# Design review of a nanobody against alanyl-tRNA synthetase

The target was alanyl-tRNA synthetase from Granulicella aggregans, possibly a single domain of it.

Target sequence: MTDTRLTFTSQVTDIRLESRSGLAARWQIALEHTLFTSASSTGTLLAIAPSGARLEVPVLGVVEEDGTVWHIVDKPLTDGTEVTGTLAEFLA

Starting nanobody, numbered sequentially along the chain: QVQLQESGGGLVQAGGSLRLSCAASGSIYRILISGWYRQAPGKEREFVATIDFNGIPDYADSVKGRFTISRDNAKNTVYLQMNSLKPEDTAVYYCAVVAFPRSGDRFEPTYWGQGTQVTVSS

The two are predicted to dock like this:
Amino acid sequence: MTDTRLTFTSQVTDIRLESRSGLAARWQIALEHTLFTSASSTGTLLAIAPSGARLEVPVLGVVEEDGTVWHIVDKPLTDGTEVTGTLAEFLA
Amino acid sequence: QVQLQESGGGLVQAGGSLRLSCAASGSIYRILISGWYRQAPGKEREFVATIDFNGIPDYADSVKGRFTISRDNAKNTVYLQMNSLKPEDTAVYYCAVVAFPRSGDRFEPTYWGQGTQVTVSS
Repeated sequence: MTDTRLTFTSQVTDIRLESRSGLAARWQIALEHTLFTSASSTGTLLAIAPSGARLEVPVLGVVEEDGTVWHIVDKPLTDGTEVTGTLAEFLA
Repeated sequence: QVQLQESGGGLVQAGGSLRLSCAASGSIYRILISGWYRQAPGKEREFVATIDFNGIPDYADSVKGRFTISRDNAKNTVYLQMNSLKPEDTAVYYCAVVAFPRSGDRFEPTYWGQGTQVTVSS
């Protein structure tokens, strides 16, 4: 394997609405734990449904608020969703 | 699965009022956004009004001040009160929700109704 990007597994714990226009929305999701800890952190969350279906959701950035890291995404993931996170860049 | 049933459409004279309802049923865990789009013949479907789970509404400019969206969380129902109707409001009105079902795949969360006709005569 030549992929050196950091990965981790976690679970969605909360979702909130950042903004929307009609049905199109930007969401923020919280995870049980995360390696997306820098304000400039980007990457992906791979969500896996109980059926085995997979959805890759880009992480567009993060917002830290009151000790919670909120991951900015364009697709909603509900609490309880299992994810595998992959950072786009190494952390310093 | 989530199913949506619209009601309240019909024929009305210009200046009149109609109230649309959309009841969501099925195995619903959480509704995040509810609302209405419309499509007139020969045109693309356009946004009318939505309301999010915090109760915040959003309206197309063409309907602001005339239409009011609201919802009854206990009934999983969203309403569109349409006042001061104009012939330009004539369209099929579609209910839409962004929702998570209790079971199954949660990756395609947008659901649409079959539509209800609203016709405004002059």

All structures and binding outcomes here were computed, and none has been measured.

## Trial 1: I33V, I51K and D105G

In the binder's CDR1, Ile33 rested against the target's Arg20, Leu23 and Trp27. Ile51 in CDR2 only grazed target Arg20, as Asp105 in CDR3 did target Ala49 and Ala53. Swapped into the starting design, these mutations severely impaired predicted binding. No reliable pose emerged. Shortening Ile33 may have loosened the packing, though the other mutations could also have been responsible.

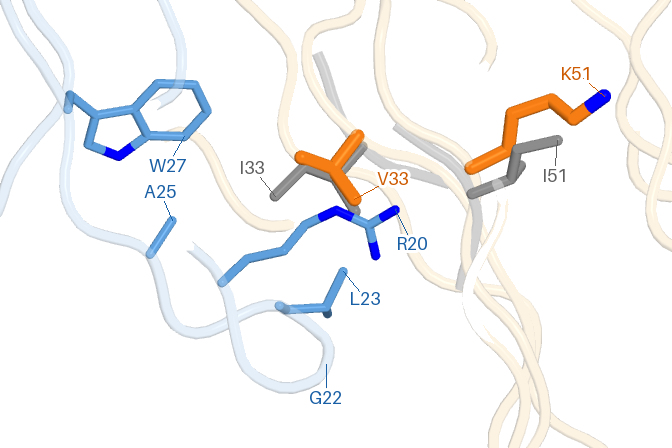
I33V and I51K near target Arg20, Leu23 and Trp27, with old side chains gray, new ones orange and target residues blue. Dashes in these pictures mark polar contacts in a single prediction; the discussion ignores those that don't recur across predictions.

## Trial 2: Y29S, P57A and V98P

Binder Tyr29 in CDR1 hydrogen-bonded to target Asp79, Pro57 in CDR2 brushed target Arg20, and Val98 in CDR3 lay against target Leu23. When all three were mutated, predicted binding went down sharply. The variant had no dependable pose. Serine may have been too short to reach Asp79, and either proline change could have disturbed the backbone.

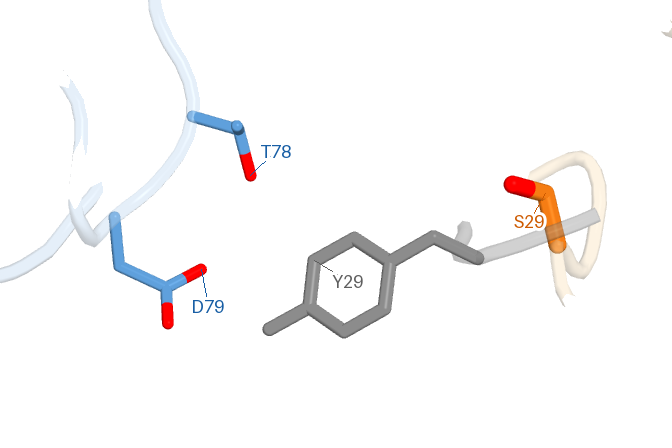
Y29S overlaid on the baseline pose, beside target Thr78 and Asp79.

## Trial 3: Y29S and I33Y

This pair replaced the binder tyrosine bonded to target Asp79 and the isoleucine lying on target Arg20, Leu23 and Trp27. The prediction was greatly reduced binding, with no convincing placement on the target. A tyrosine at position 33 may have been too bulky, but its effect could not be separated from that of Y29S.

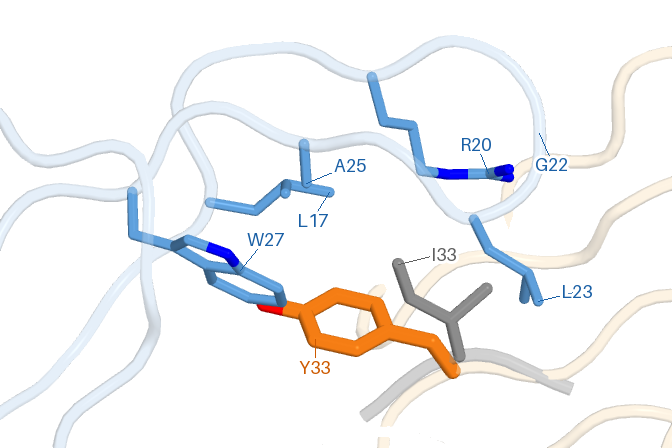
I33Y overlaid on the baseline pose, among target Leu17, Arg20, Leu23 and Trp27.

## Trial 4: Y29D and F107L

Binder Tyr29 held target Asp79, while Phe107 in CDR3 covered target Ala47, Ile48, Ala49, Ala53, Arg54 and Leu55. Bearing both mutations, the binder was predicted to bind less strongly. Asp29 made no lasting contact, and Leu107 kept all of the patch except Ala53. An acid probably made a poor partner for Asp79, and leucine offered less surface than the ring.

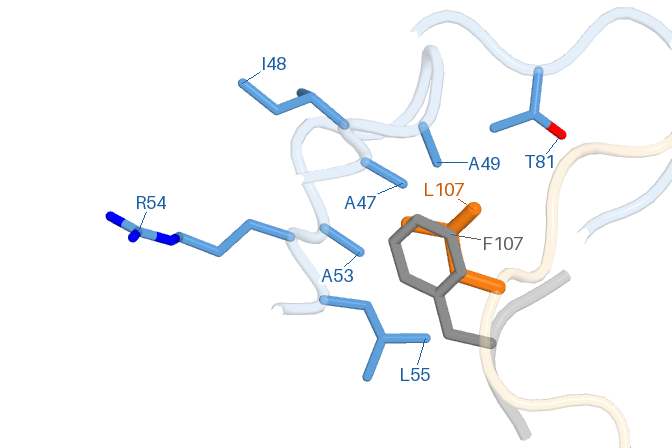
F107L against target Ala47 to Ala49 and Ala53 to Leu55.

## Trial 5: S103G

Ser103 in the binder's CDR3 had no regular contact with the target. With glycine there, the complex was expected to form about as readily, so the baseline was kept. Gly103 found no partner either, which suggested that this side chain mattered little.

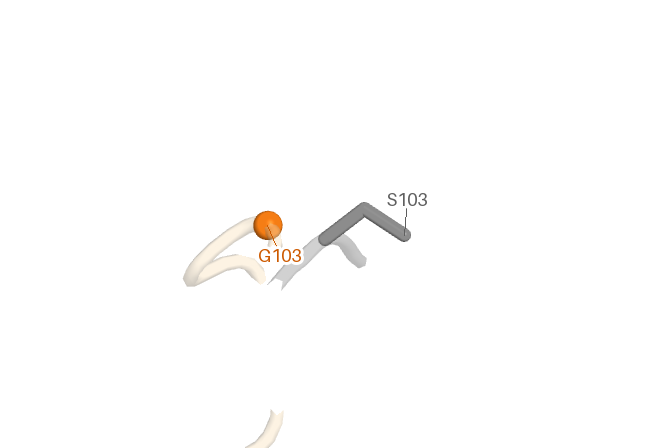
S103G, with no target residue close enough to draw.

## Trial 6: F107L

Here the binder's Phe107, which spanned the target strands around Ala49 and Leu55, was changed alone. As far as predicted binding went, F107L was highly detrimental. No trustworthy pose remained, suggesting that this largely nonpolar patch needed the broad, flat ring. The contacts did not explain why the loss had been milder alongside Y29D.

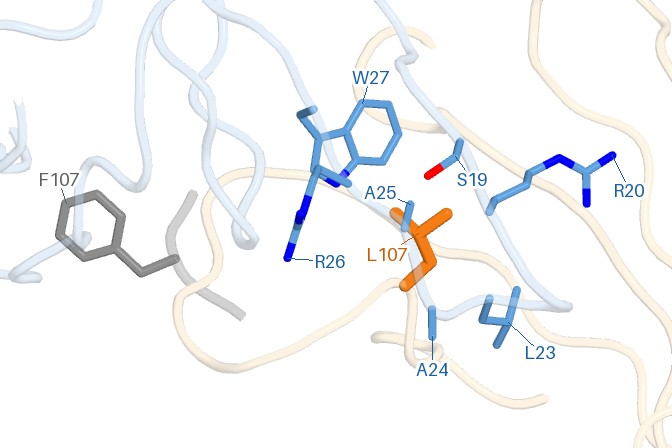
F107L overlaid on the baseline pose, with target Arg20, Leu23 and Trp27 among the residues drawn.

## Trial 7: Y29N, R106Y and F107G

Binder Tyr29 bonded to target Asp79, Arg106 in CDR3 leaned on target Thr78, and Phe107 covered its strand patch. Introduced into the baseline, these mutations impaired modelled binding. Asn29 only skimmed Thr78 and Gly107 hardly reached target Leu55, but Tyr106 settled onto target Ala47, Ile48, Ala49 and Leu55. Binder Phe53 also gained contact with target Trp27. The new tyrosine may have partly stood in for the missing ring.

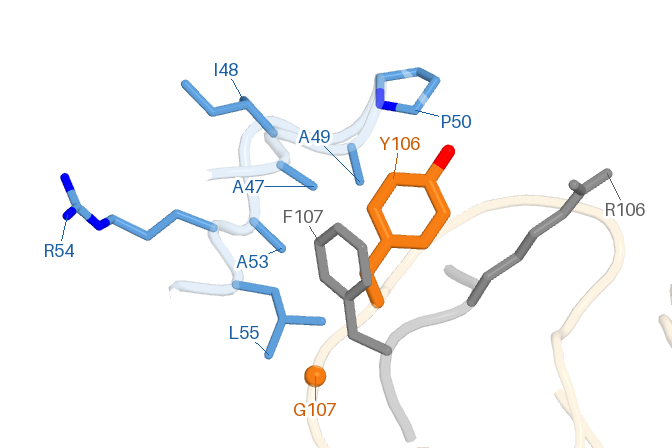
F107G and R106Y near target Ala47, Ile48, Ala49 and Leu55.

## Trial 8: D58E

Asp58 in the binder's CDR2 hydrogen-bonded to the backbone of target Gly22. With D58E, predicted binding went up, and the variant became the baseline. Glu58 kept that bond, packed against target Ser21 and formed a salt bridge with target Arg20. The extra methylene probably let the same negative charge reach the arginine.

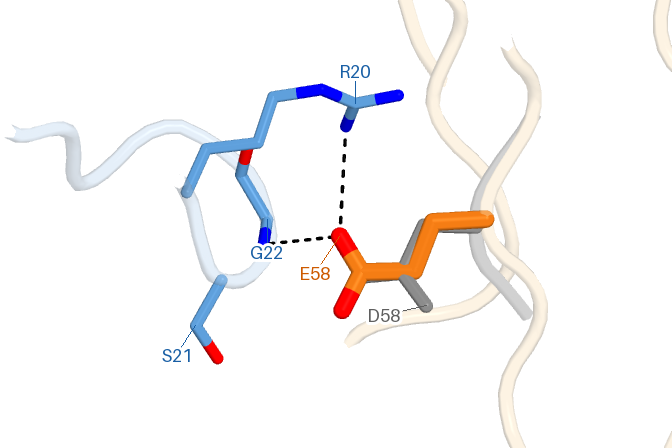
D58E beside target Arg20, Ser21 and Gly22.

## Trial 9: G55D, S103G and R106G

In the new baseline, binder Gly55 in CDR2 and Ser103 and Arg106 in CDR3 all lacked persistent target contacts. The prediction for the three mutations was enhanced binding, and all were carried forward. None of the new residues engaged the target consistently, so contacts did not explain the gain. S103G had been neutral earlier, which hinted at the other two, perhaps through charge or loop flexibility.

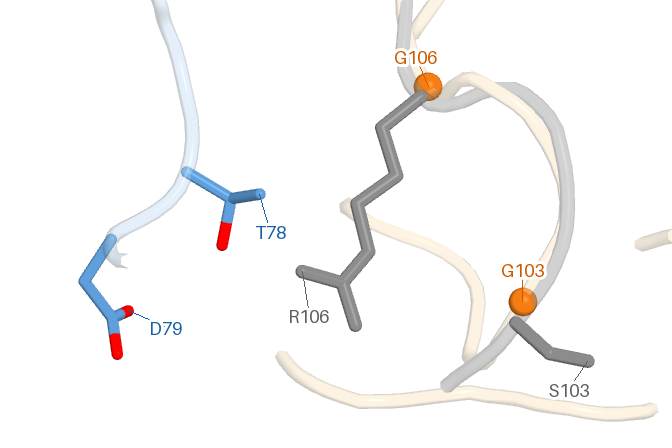
R106G and S103G, shown with target Thr78 and Asp79.

## Trial 10: Y29H, A96L and D105E

Binder Tyr29 bonded to target Asp79, Ala96 in CDR3 touched target Leu23, and Asp105 lightly met target Ala49, Ser51 and Ala53. Carrying these mutations, the binder was predicted to bind far less strongly.

His29 kept a bond to Asp79 and touched target Thr78, Glu105 made a backbone hydrogen bond to Ser51, and binder Arg30 gained a salt bridge with Asp79. Leu96 still met Leu23, but binder Ile33 and Val98 lost it, and binder Thr50 stopped packing against target Gly22. The larger residue at 96 may have displaced its neighbors, at a cost the new polar contacts could not repay.

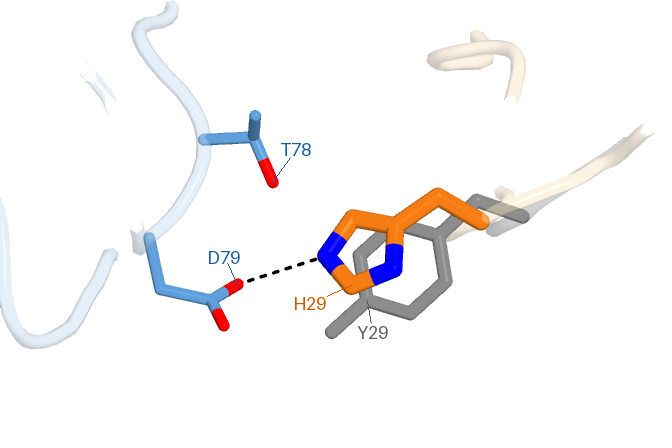
Y29H beside target Thr78 and Asp79.

## Trial 11: E58Q, F107Y and T110Q

Binder Glu58 engaged target Arg20, Ser21 and Gly22, Phe107 now also reached target Leu77, and Thr110 in CDR3 grazed target Leu23. After these mutations, the complex was expected to form much less readily. Its geometry was uncertain. Glutamine lacked the charge for the salt bridge, and a hydroxyl at 107 may have suited the nonpolar patch poorly, but neither was tested alone.

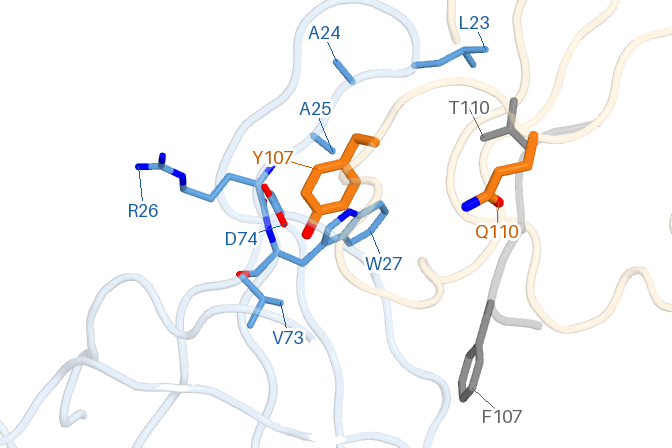
F107Y and T110Q overlaid on the baseline pose, with target Leu23 to Trp27, Val73 and Asp74.

## Trial 12: A99L

Ala99 in the binder's CDR3 made no sustained contact with the target. For predicted binding, A99L was strongly detrimental, and the variant could not be placed reliably. With no direct contact to lose, the cause may have lain in how the baseline's loop accommodated a larger side chain.

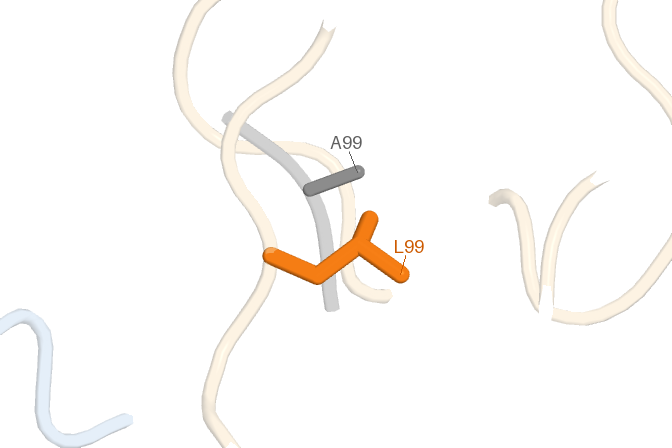
A99L, with no target residue within drawing range.

## Trial 13: I56T and A99L

Ile56 in the binder's CDR2 made a backbone hydrogen bond to target Arg20, while Ala99 had no regular partner. Placed in the baseline, the pair greatly impaired computed binding. Again there was no credible pose. I56T did not offset A99L, and its own effect remained unknown.

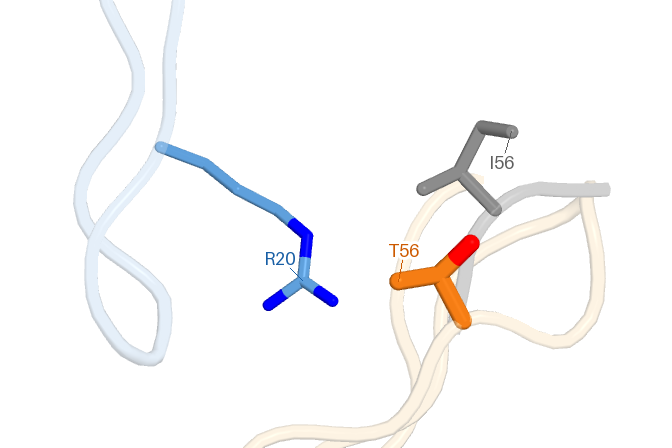
I56T next to target Arg20.

## Trial 14: A99L and P109E

Binder Ala99 lay off the interface, and Pro109, further along CDR3, rested on target Pro76. When both were mutated, predicted binding went up, and this variant became the baseline.

Neither new residue held a target contact. Binder Thr50 gained a backbone hydrogen bond to target Arg20, Phe53 reached target Trp27, and Phe100 reached target Ile15. Meanwhile, binder Leu32, Ile33 and Phe107 lost target Pro76, Trp27 and Ala49, respectively. Since A99L alone had fared badly on the same baseline, replacing the proline may have let the loop rearrange around the leucine. P109E was never tried alone.

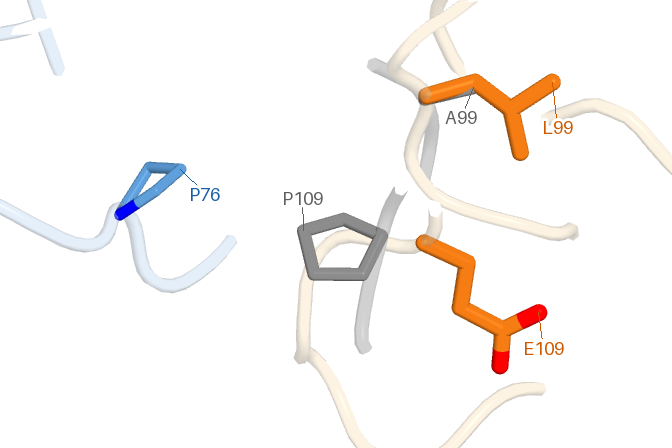
P109E and A99L, shown with target Pro76.

## Trial 15: F100L

Phe100 in the binder's CDR3 lay against target Ile15, Pro76, Leu77 and Thr78. Bearing F100L, the binder was predicted to bind less strongly. Leu100 retained only Pro76. Binder Tyr29 and Gly106 picked up contacts with Thr78, and binder Leu32 with Pro76, but these apparently did not replace the reach of the aromatic ring.

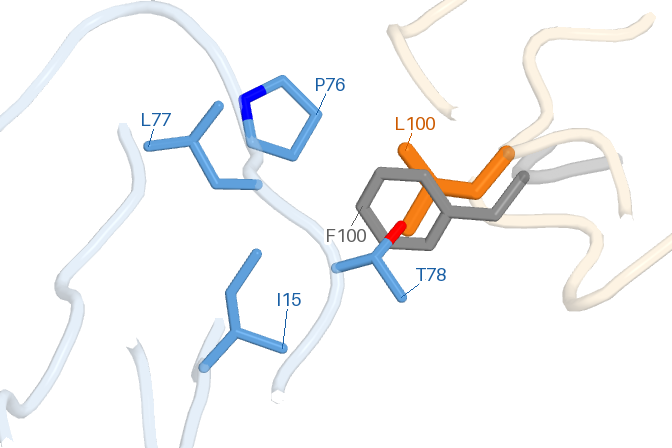
F100L among target Ile15, Pro76, Leu77 and Thr78.

## Trial 16: I33Y and T110S

Binder Ile33 sat against target Arg20 and Leu23, and Thr110 just reached the same leucine. With these mutations, the complex was expected to form far less readily. No well-defined pose was found. Crowding by tyrosine seemed the likelier cause, in line with trial 3, although I33Y was never isolated.

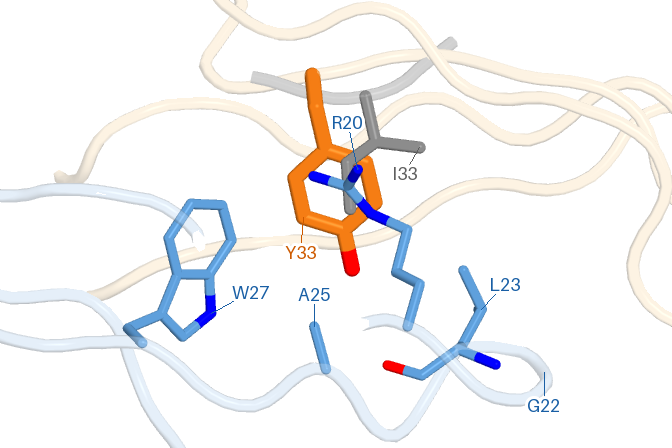
I33Y near target Arg20, Leu23 and Trp27.

## The resulting design

The best design came from trial 14 and carried G55D, D58E, A99L, S103G, R106G and P109E. It was predicted to bind far better than the starting nanobody, and its interface was modelled with confidence.

Final sequence: QVQLQESGGGLVQAGGSLRLSCAASGSIYRILISGWYRQAPGKEREFVATIDFNDIPEYADSVKGRFTISRDNAKNTVYLQMNSLKPEDTAVYYCAVVLFPRGGDGFEETYWGQGTQVTVSS

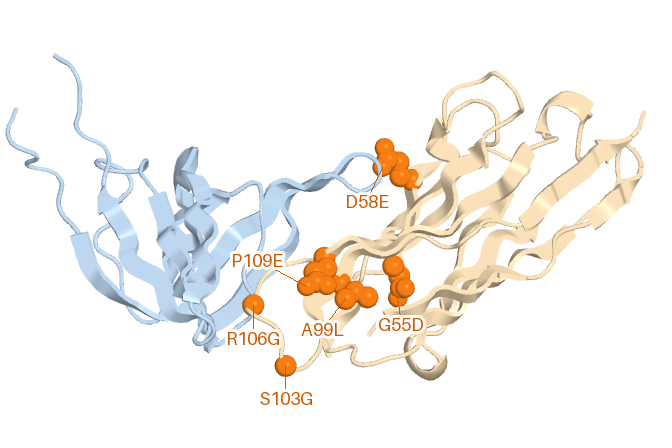
The whole final complex, with the target pale blue, the binder pale orange and side chains that differ from the start as orange spheres.

## What the predictions favored

Around target Arg20, the predictions favored acidic and hydrogen-bonding partners. Binder Asp52 and Glu58 formed salt bridges, supported by Thr50 and the Ile56 backbone, and glutamate outperformed aspartate at 58. Nearby, target Leu23 was enclosed by binder Ile33, Tyr37, Ala96, Val98 and Trp112. Every variant that altered 33, 96 or 98 fared much worse, always alongside other mutations, so keeping those nonpolar side chains at their existing sizes looked safest.

Two binder phenylalanines carried much of the CDR3 interface, Phe100 on target Ile15 and the Pro76 to Thr78 loop, and Phe107 on the strands around target Ala47 and Leu55. Leucine alone at either position weakened predicted binding. Binder Tyr29 also looked worth keeping for its bond to target Asp79, though it was only replaced in combinations.

The predictions argued against shrinking those rings, crowding target Leu23 or removing charge near target Arg20. They left more room at binder positions 55, 103, 106 and 109, but CDR3 changes depended on one another: Leu99 was favored only together with Glu109.